# Tuning a nanobody against an Enterococcus thioredoxin family protein

The target is a thioredoxin family protein from Enterococcus.

Target sequence: MKNFEDQKQPVEISEKESRVIVFYRDDCPDCQKVFPFLYARNLVFNDLLFVNMNSESNRKYIDQYSLESVPTFVSKGDFYSGISLEKIYSLIQQED

Starting nanobody sequence: EVQLVESGGGLVQPGGSLRLSCAASGRTDDVAVMGWYRQAPGKGRELVAGILTINGDTGYADSVKGRFTISRDNAKNTLYLQMNSLRPEDTAVYYCAFVFFTIRDGDLPRKIYWGQGTLVTVSS

Predicted complex (target, then binder):
Amino acid sequence: MKNFEDQKQPVEISEKESRVIVFYRDDCPDCQKVFPFLYARNLVFNDLLFVNMNSESNRKYIDQYSLESVPTFVSKGDFYSGISLEKIYSLIQQED
Amino acid sequence: EVQLVESGGGLVQPGGSLRLSCAASGRTDDVAVMGWYRQAPGKGRELVAGILTINGDTGYADSVKGRFTISRDNAKNTLYLQMNSLRPEDTAVYYCAFVFFTIRDGDLPRKIYWGQGTLVTVSS
């Protein structure tokens, strides 16, 4: 089993990234409301890429993705900022 | 506390079928994922199939899609894996897993309950 001791590791996002990107912060109560669902989803489907914005190296994505709040979910062509599981799930499913 | 007991493994010829069972006892109310993993000799343990308990969605490793089906018994606390069209590369020890995800002050999910495993051998 992979060790998840440090979620602040730098993340490189490929131009060909097919996973839904999840931008979040550790000090984000809204993020914590949806994370059990997201972690369970990703364990089964492996279709989410988590990017921790507390990491300094990941802050380059603030300008690149015009991030204004967390959590923010990004799929090619679409994004959603918020905690509605229905909207999050709809964005995840549309990638296929 | 959860205890998992697998059964149904054995020796089968290529093309054959097996049905694995996983009997669970204990507290399962907060299980987030019910899954089957396998570990072939010299390889890491990999997820084969899983059920998201929040909505019942099922997912499969690409290598088993269309051949394996994960399901739950409505009588509760039993997880199944129907394995059809078995191939020699499916040979592995199969493990039932119940996964609990909680976030407490930044902690990652740390509670995975494993069975002892059941051996599946696919060979002529």
């Amino acid at each position: 089993m992979k060790n998840f001791e440090d979620q602040k590791q730098p993340v490189e996002i490929s131009e060909k990234e097919s996973r839904v990107i999840v931008f979040y912060r550790d000090d984000c109560p809204d993020c914590q409301k949806v994370f059990p669902f997201l972690y369970a989803r990703n364990l089964v489907f492996n279709d989410l890429l988590f990017v921790n914005m507390n990491s300094e190296s990941n802050r380059k994505y603030i300008d690149q993705y015009s991030l204004e709040s967390v959590p923010t979910f990004v799929s090619k062509g679409d994004f959603y900022s918020g905690i509605s599981l229905e909207k999050i799930y709809s964005l995840i499913q549309q990638e296929d | 506390e959860v205890q998992l007991v697998e059964s149904g493994g054995g020796l089968v010829q290529p093309g054959g079928s097996l049905r694995l069972s996983c009997a669970a006892s204990g507290r399962t109310d907060d299980v987030a994922v019910m899954g089957w993993y396998r570990q072939a000799p010299g390889k890491g343990r990999e997820l084969v199939a899983g059920i998201l308990t929040i909505n019942g969605d099922t997912g499969y490793a690409d290598s088993v899609k269309g051949r394996f089906t994960i399901s739950r018994d409505n009588a509760k606390n039993t997880l199944y894996l129907q394995m059809n069209s078995l191939r020699p590369e499916d040979t592995a020890v199969y493990y039932c897993a119940f996964v609990f995800f909680t976030i407490r002050d930044g902690d990652l999910p740390r509670k995975i309950y494993w069975g002892q495993g059941t051996l599946v051998t696919v060979s002529s």

Every structure and effect on binding here is a model's prediction, presumably a reasonable guess, and none has been measured.

## Trial 1: Val99Tyr/Phe101Val

The starting nanobody is our first template, with residues numbered sequentially along each chain. In its CDR3 loop, Val99 rests on the target's Leu43, and Phe101 covers the target's Pro36, Tyr39 and Ala40. If we can only afford variants that improve binding, does Val99Tyr/Phe101Val qualify?

It doesn't; predicted binding falls sharply, and the template stays. The variant cannot be placed reliably on the target, so its contacts are unknown. Tyrosine may crowd position 99, valine may be too small to replace a ring at 101, or both.

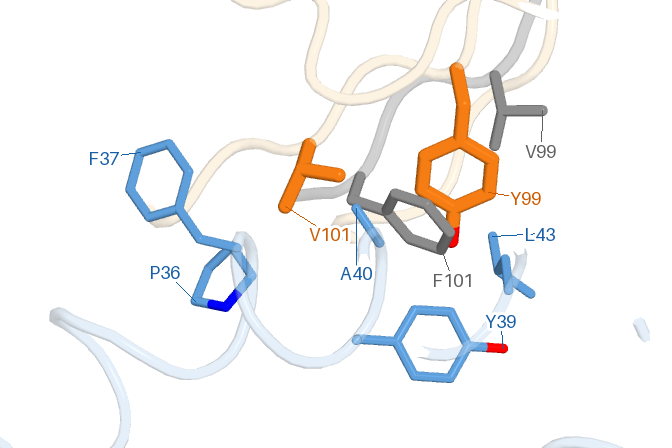
Val99Tyr/Phe101Val, with old side chains in gray, new ones in orange, and target residues Pro36, Phe37, Tyr39, Ala40 and Leu43 in blue. These views use one predicted model apiece and draw its polar contacts as dashes; the text goes by what most predictions agree on, which may be fewer bonds.

## Trial 2: Ala32Ser/Phe101Tyr

Ala32 in CDR1 grazes the target's Ala40, while the binder's Phe101 lies across the target's Pro36, Tyr39 and Ala40. Each mutation adds a hydroxyl group. Is Ala32Ser/Phe101Tyr a gain, a loss or neutral for binding?

A predicted gain, and both mutations enter the template. Ser32 and Tyr101 keep their predecessors' contacts, while the binder's Asn55 loses a hydrogen bond to the target's Tyr89. Keeping an aromatic ring probably preserves the fit, but the contacts don't explain the improvement, and neither mutation can take the credit alone.

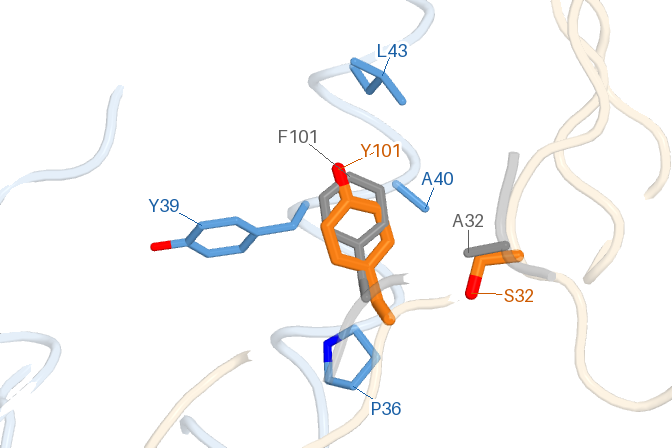
Ala32Ser/Phe101Tyr beside the target's Pro36, Tyr39, Ala40 and Leu43.

## Trial 3: Thr58Ala

Thr58 in CDR2 makes only glancing contact with the target's Phe45. Alanine trims away its hydroxyl and a methyl group. Does binding drop with Thr58Ala?

No, it is predicted to climb, and Ala58 joins the template. The touch on the target's Phe45 remains faint, so no new contact accounts for the gain. Perhaps a small, unbranched residue lets this part of CDR2 settle more comfortably.

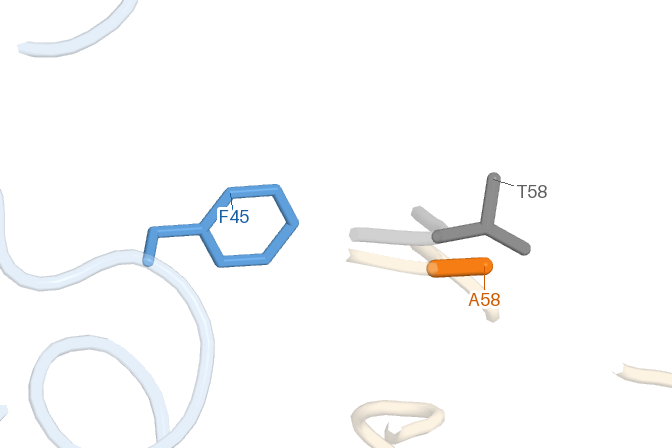
Thr58Ala next to the target's Phe45.

## Trial 4: Asp105Arg

Asp105 in CDR3 has no lasting contact with the target, and arginine gives it greater reach and the opposite charge. On a budget reserved for improvements, does Asp105Arg make the cut?

It doesn't; computed binding is flat, so the template keeps aspartate. Arginine just brushes the target's Gln32, probably too lightly to matter.

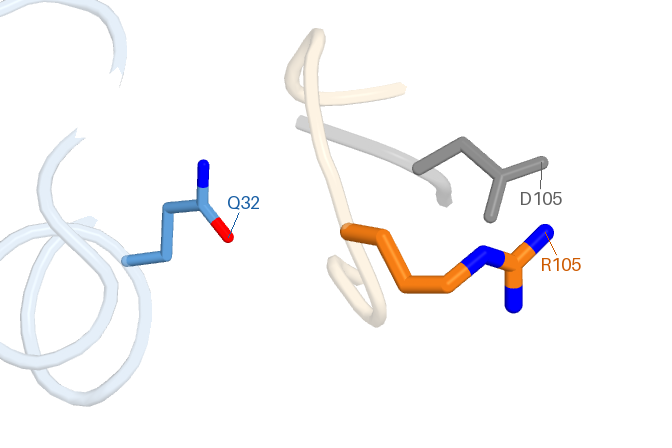
Asp105Arg with the target's Gln32.

## Trial 5: Arg110Glu

Arg110 in CDR3 skims the target's Met1 and Leu43. Glutamate is shorter and turns the charge negative. Would you call Arg110Glu a gain, a loss or neutral?

Neutral, by prediction, and it is not carried forward. Glu110 retains only the light touch on the target's Met1, and the binder's Asp57 stops leaning on the target's Tyr89. Charge at position 110 appears to count for little.

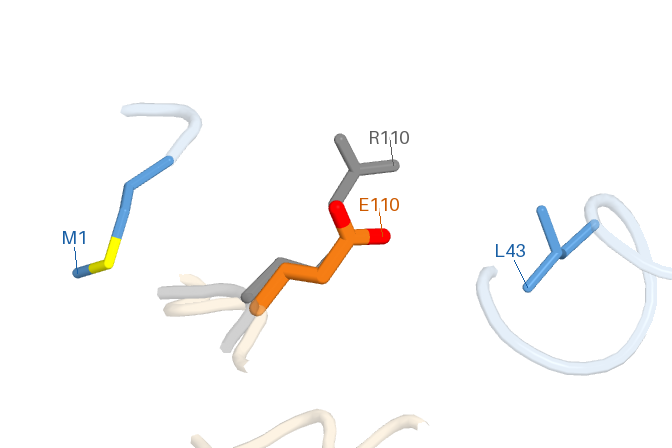
Arg110Glu near the target's Met1 and Leu43.

## Trial 6: Phe100Tyr

Phe100 sits between two CDR3 residues that touch the target, yet makes no consistent contact itself. Does adding a hydroxyl through Phe100Tyr weaken binding?

No, modelled binding holds steady, and the template is unchanged. Tyrosine finds no partner on the target either. Consecutive side chains in an extended strand tend to face opposite ways, so this one may simply point away.

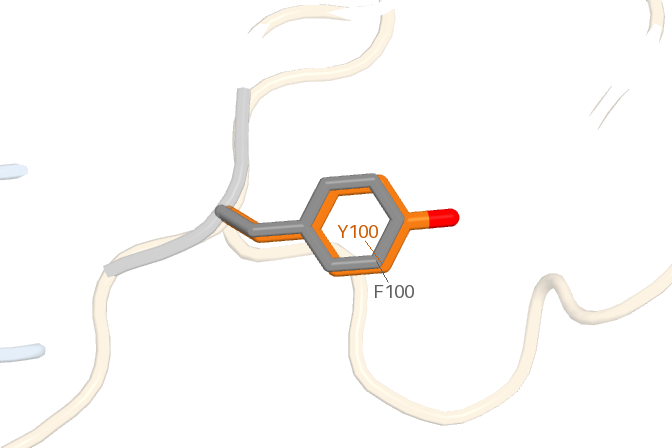
Phe100Tyr, with no target residue near enough to draw.

## Trial 7: Pro109Val

Pro109 in CDR3 has no stable contact with the target. Valine is also nonpolar but lacks the ring that restricts proline's backbone. If only stronger binders are worth paying for, does Pro109Val qualify?

It qualifies; predicted binding goes up, and Val109 becomes part of the template. Valine also stays out of regular contact, so direct interactions don't explain the result. A freer backbone might help the neighboring Leu108 of the binder sit against the target.

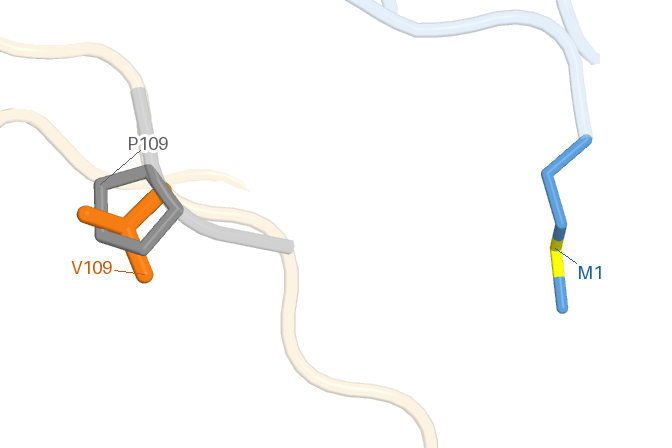
Pro109Val with the target's Met1.

## Trial 8: Asp105Tyr/Lys111Arg

Neither Asp105 nor Lys111 in CDR3 holds a contact with the target. One mutation trades an acid for an aromatic ring, and the other preserves a positive charge. Is Asp105Tyr/Lys111Arg a gain, a loss or neutral?

The prediction is neutral, and both are set aside. Neither new side chain engages the target consistently, which suggests that these positions mostly face solvent.

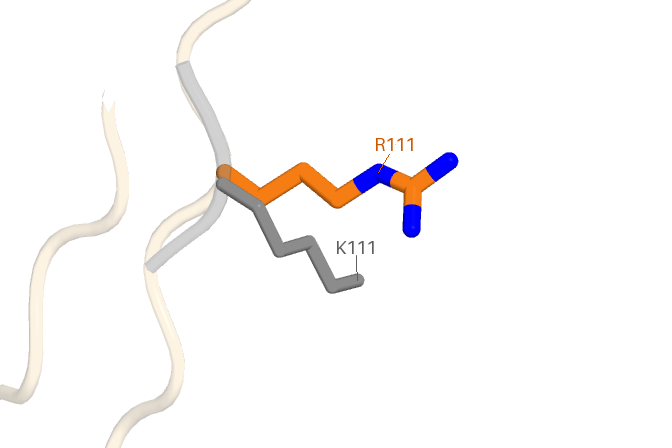
The Lys111Arg mutation, with no target residue within drawing range.

## Trial 9: Tyr101Leu/Ile103Gln

In CDR3, Tyr101 covers the target's Pro36, Tyr39 and Ala40, and Ile103 lies against the target's Gln32 and Pro36. Tyr101Leu/Ile103Gln removes the ring from one and makes the other polar. Does binding drop?

Yes, it drops in the prediction, so the template stands. Gln103 keeps both partners, but Leu101 no longer reaches the target's Pro36, and the binder's Val33 and Val99 both lose their packing against the target's Leu43. A broad ring may be needed to span this helical surface and seat its neighbors, though the glutamine could share the blame.

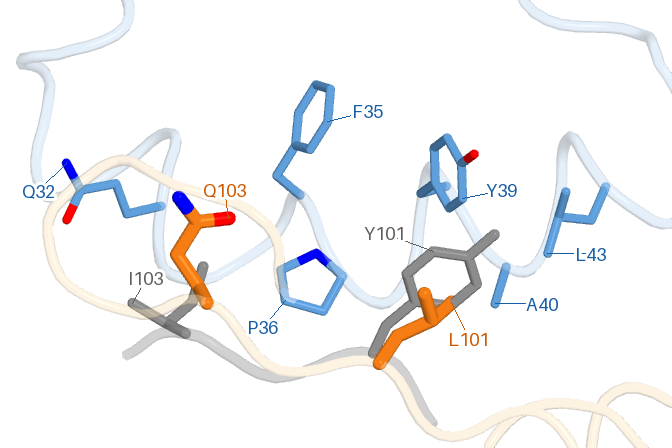
Tyr101Leu/Ile103Gln among the target's Gln32, Phe35, Pro36, Tyr39, Ala40 and Leu43.

## Trial 10: Ser32Lys

Ser32 in CDR1 only just meets the target's Ala40. Lysine brings a long, flexible, positively charged side chain. With funds for improvements alone, does Ser32Lys earn a place?

It doesn't; expected binding is about the same, and serine stays. Lys32 lies against the target's Phe37, and the binder's Ile54 gains contact with the target's Tyr89. Meanwhile, the binder's Asp57 moves its hydrogen bond from the target's Tyr89 to Gln93, and the binder's Leu108 leaves the target's Phe4. These gains and losses plausibly cancel.

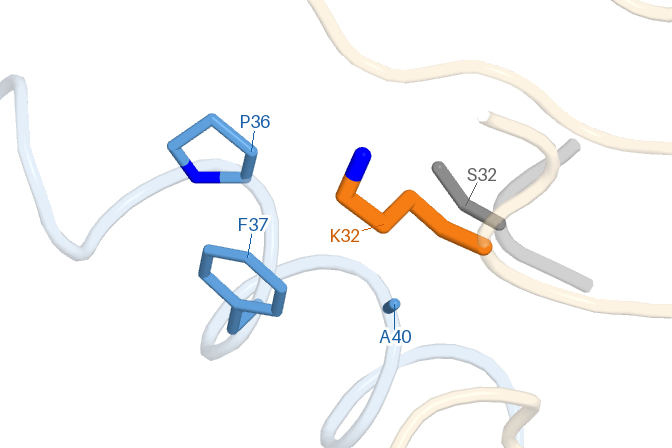
Ser32Lys beside the target's Pro36, Phe37 and Ala40.

## Trial 11: Ser32Pro

The same binder serine, with its faint touch on the target's Ala40, now becomes proline. Does Ser32Pro count as a gain, a loss or neutral?

A predicted loss, so the template again keeps serine. Pro32 still grazes the target's Ala40. Elsewhere, the binder's Leu47 meets the target's Leu43 and the binder's Asp57 gains a hydrogen bond to the target's Gln93, while the binder's Leu108 parts from the target's Phe4. Since lysine is tolerated and loses that Phe4 contact too, the likelier cause is proline's restricted backbone or its missing amide hydrogen.

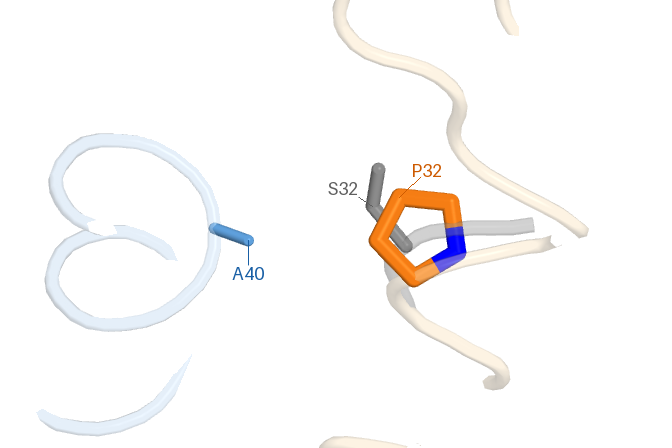
Ser32Pro next to the target's Ala40.

## Trial 12: Gly59Leu/Ile103Leu

Gly59 in CDR2 lightly touches the target's Val44 and Phe45, while Ile103 in CDR3 rests on the target's Gln32 and Pro36. Both become leucine in Gly59Leu/Ile103Leu. Does binding fall?

Yes, predicted binding falls steeply, and neither mutation is kept. No trustworthy arrangement of the complex emerges, so there are no new contacts to read. Adding a bulky side chain at a glycine is the more drastic change and may cause crowding, but this trial cannot separate the two.

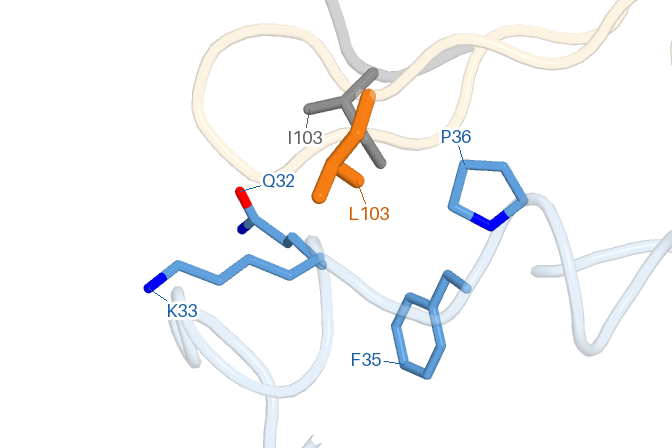
Ile103Leu, with the variant laid onto the earlier design's pose, beside the target's Gln32, Lys33, Phe35 and Pro36.

## Trial 13: Leu52Ile

Leu52 in CDR2 nestles among the target's Ala40, Arg41, Val44 and Phe45. Isoleucine has the same size but branches closer to the backbone. If our budget covers only better binding, does Leu52Ile qualify?

It doesn't; modelled binding is level, and leucine remains. Ile52 keeps all those partners and also reaches the target's Phe37. Either hydrophobic shape seems to fill the site adequately, and an added contact need not bring an advantage.

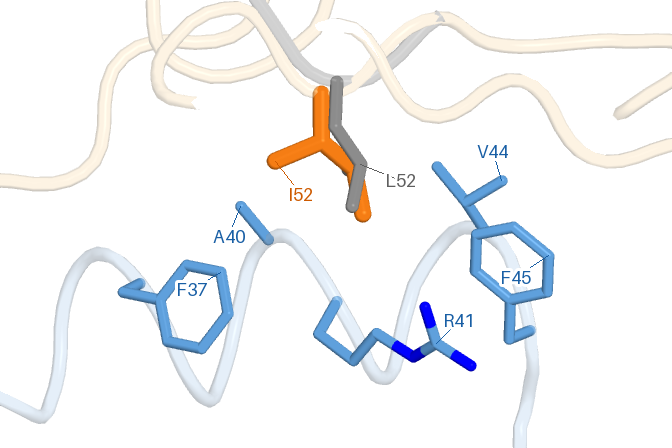
Leu52Ile among the target's Phe37, Ala40, Arg41, Val44 and Phe45.

## Trial 14: Ile112Thr

Ile112, near the end of CDR3, makes no sustained contact with the target. Threonine keeps its branching but is smaller and more polar. Is Ile112Thr a gain, a loss or neutral?

It is computed to be neutral and is left out of the template. Thr112 likewise holds no contact, so the target is probably indifferent to polarity here.

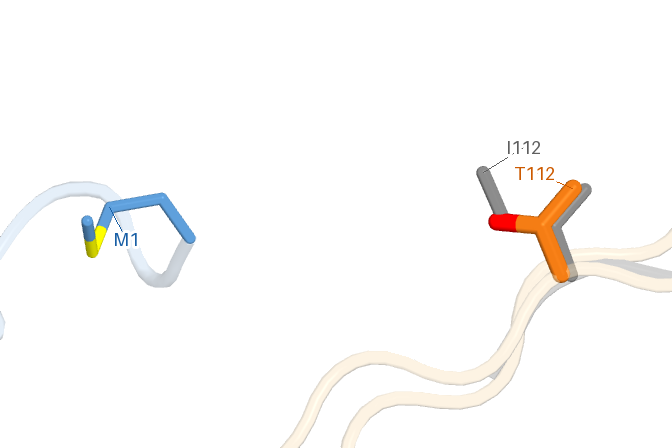
Ile112Thr with the target's Met1.

## Trial 15: Arg110Gln

In the current template, Arg110 of CDR3 brushes only the target's Met1. Glutamine removes the charge while staying polar. Does Arg110Gln lower binding?

No, predicted binding holds, and arginine stays. Gln110 has no regular contact with the target. Both a negative and an uncharged replacement have now matched arginine, suggesting that its light touch contributes little.

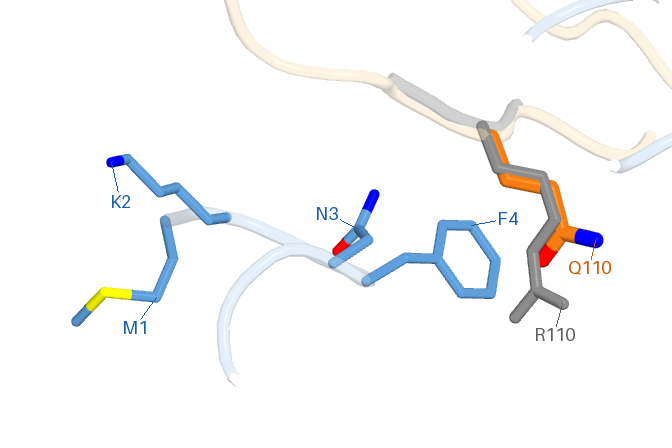
Arg110Gln near the target's Met1, Lys2, Asn3 and Phe4.

## Trial 16: Gly50Ser

Gly50 in CDR2 sits just within reach of the target's Val44. Serine adds a small polar side chain. Would Gly50Ser qualify for a budget limited to improvements?

It wouldn't; computed binding goes down, and glycine is retained. Ser50 still grazes the target's Val44, but the binder's Leu52 loses its packing against both Val44 and Phe45 of the target. Even this small addition may nudge CDR2 off the hydrophobic patch.

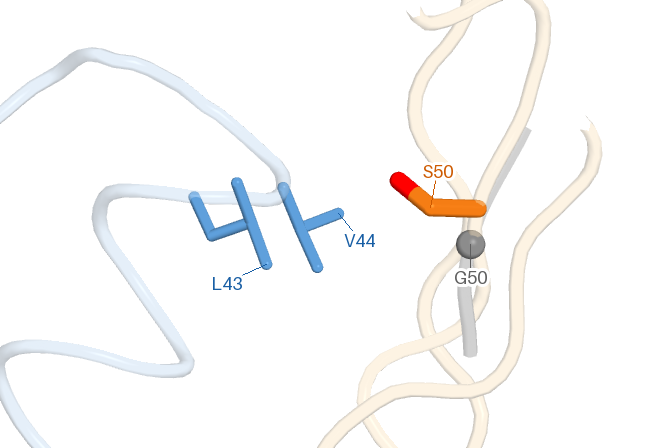
Gly50Ser beside the target's Leu43 and Val44.

## Trial 17: Ile103Val

Ile103 in CDR3 leans on the target's Gln32 and Pro36. Valine shortens it by one carbon and keeps the branching. Would you class Ile103Val as a gain, a loss or neutral?

Neutral in the prediction, so the template keeps isoleucine. Val103 reaches the same target residues, which implies that the extra carbon is dispensable.

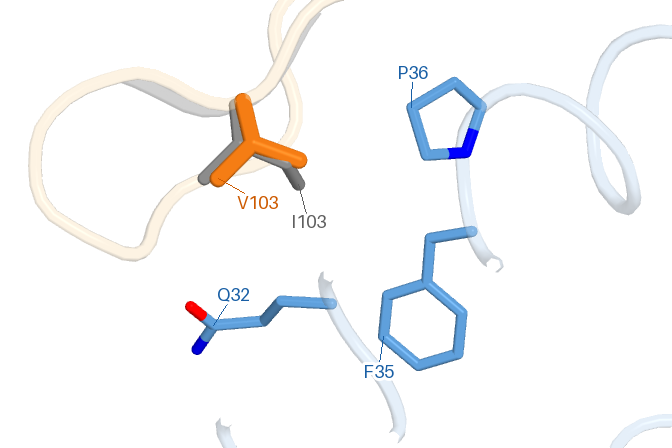
Ile103Val with the target's Gln32, Phe35 and Pro36.

## Trial 18: Gly59Val

Gly59 in CDR2, which skims the target's Val44 and Phe45, now changes on its own to a branched hydrophobic residue. Does binding drop with Gly59Val?

Yes, the predicted drop is large, and glycine stays. Val59 does press against the target's Val44 and Phe45, but the binder's Leu52 loses its hold on that same Val44. The new side chain probably acts as a wedge where the proteins need to approach closely. Such crowding would also fit the result for Gly59Leu/Ile103Leu.

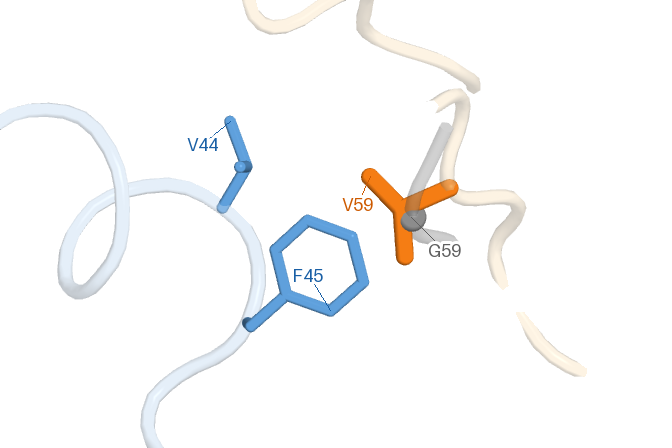
Gly59Val beside the target's Val44 and Phe45.

## Trial 19: Asn55Ser

Asn55 in CDR2 has only a marginal contact with the target's Tyr89 in this template. Serine is shorter and still polar. If we pay only for improved binding, does Asn55Ser qualify?

It doesn't; predicted binding is essentially unchanged, and the mutation is not adopted. Ser55 sits more snugly against the target's Tyr89, but so small a side chain probably buries too little surface to matter.

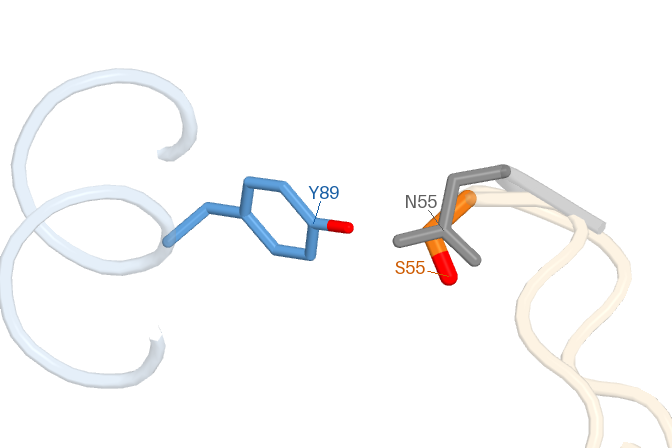
Asn55Ser next to the target's Tyr89.

## The best design and what this target wants

The best design is the template from trial 7, carrying Ala32Ser/Thr58Ala/Phe101Tyr/Pro109Val. It is predicted to bind far better than the starting nanobody, and its interface is modelled with confidence.

Final nanobody sequence: EVQLVESGGGLVQPGGSLRLSCAASGRTDDVSVMGWYRQAPGKGRELVAGILTINGDAGYADSVKGRFTISRDNAKNTLYLQMNSLRPEDTAVYYCAFVFYTIRDGDLVRKIYWGQGTLVTVSS

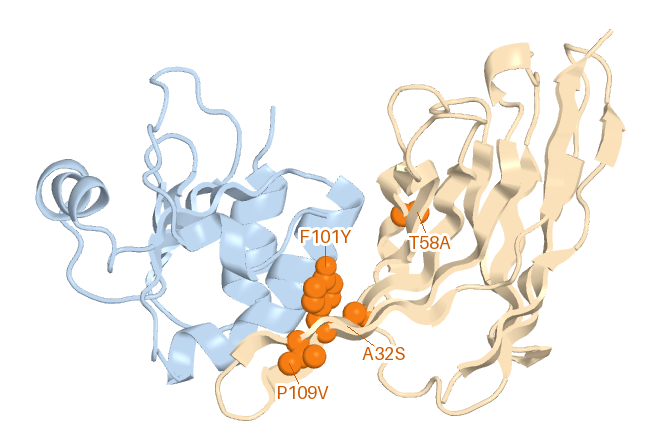
The whole final complex, with the target in pale blue, the binder in pale orange, and side chains that differ from the start as orange spheres.

The predictions favor a binder that covers the target's largely hydrophobic helical surface from Phe35 to Phe45. An aromatic residue at binder position 101 appears to suit the target's Pro36, Tyr39 and Ala40, although every change there comes paired with another. Leucine or isoleucine serves at binder position 52, against the target's Ala40, Arg41, Val44 and Phe45. Isoleucine or valine serves at binder position 103, against the target's Gln32 and Pro36.

Other contacts appear in the final model but are not tested individually. The binder's Val33, Leu47 and Val99 gather around the target's Leu43 and Val44, its Ile54 meets the target's Phe37, and its Leu108 fits among the target's Phe4, Phe35, Pro36 and Tyr39. Polar links flank this core: the binder's Asp57 forms a salt bridge with the target's Arg41 and a hydrogen bond with its Tyr89, and the backbone of the binder's Gly106 hydrogen-bonds to the target's Gln32.

Around these contacts, the predictions favor alanine over threonine at binder position 58 and valine over proline at 109, possibly through loop shape. The changes tried at binder positions 55, 100, 105, 110, 111 and 112 offer no predicted benefit. The models argue against proline at binder position 32 and against pairing a bulky residue at 99 with a small one at 101. They also favor keeping glycine at binder position 50 and especially at 59, where an added side chain seems to pull the binder's Leu52 out of its close fit with the target.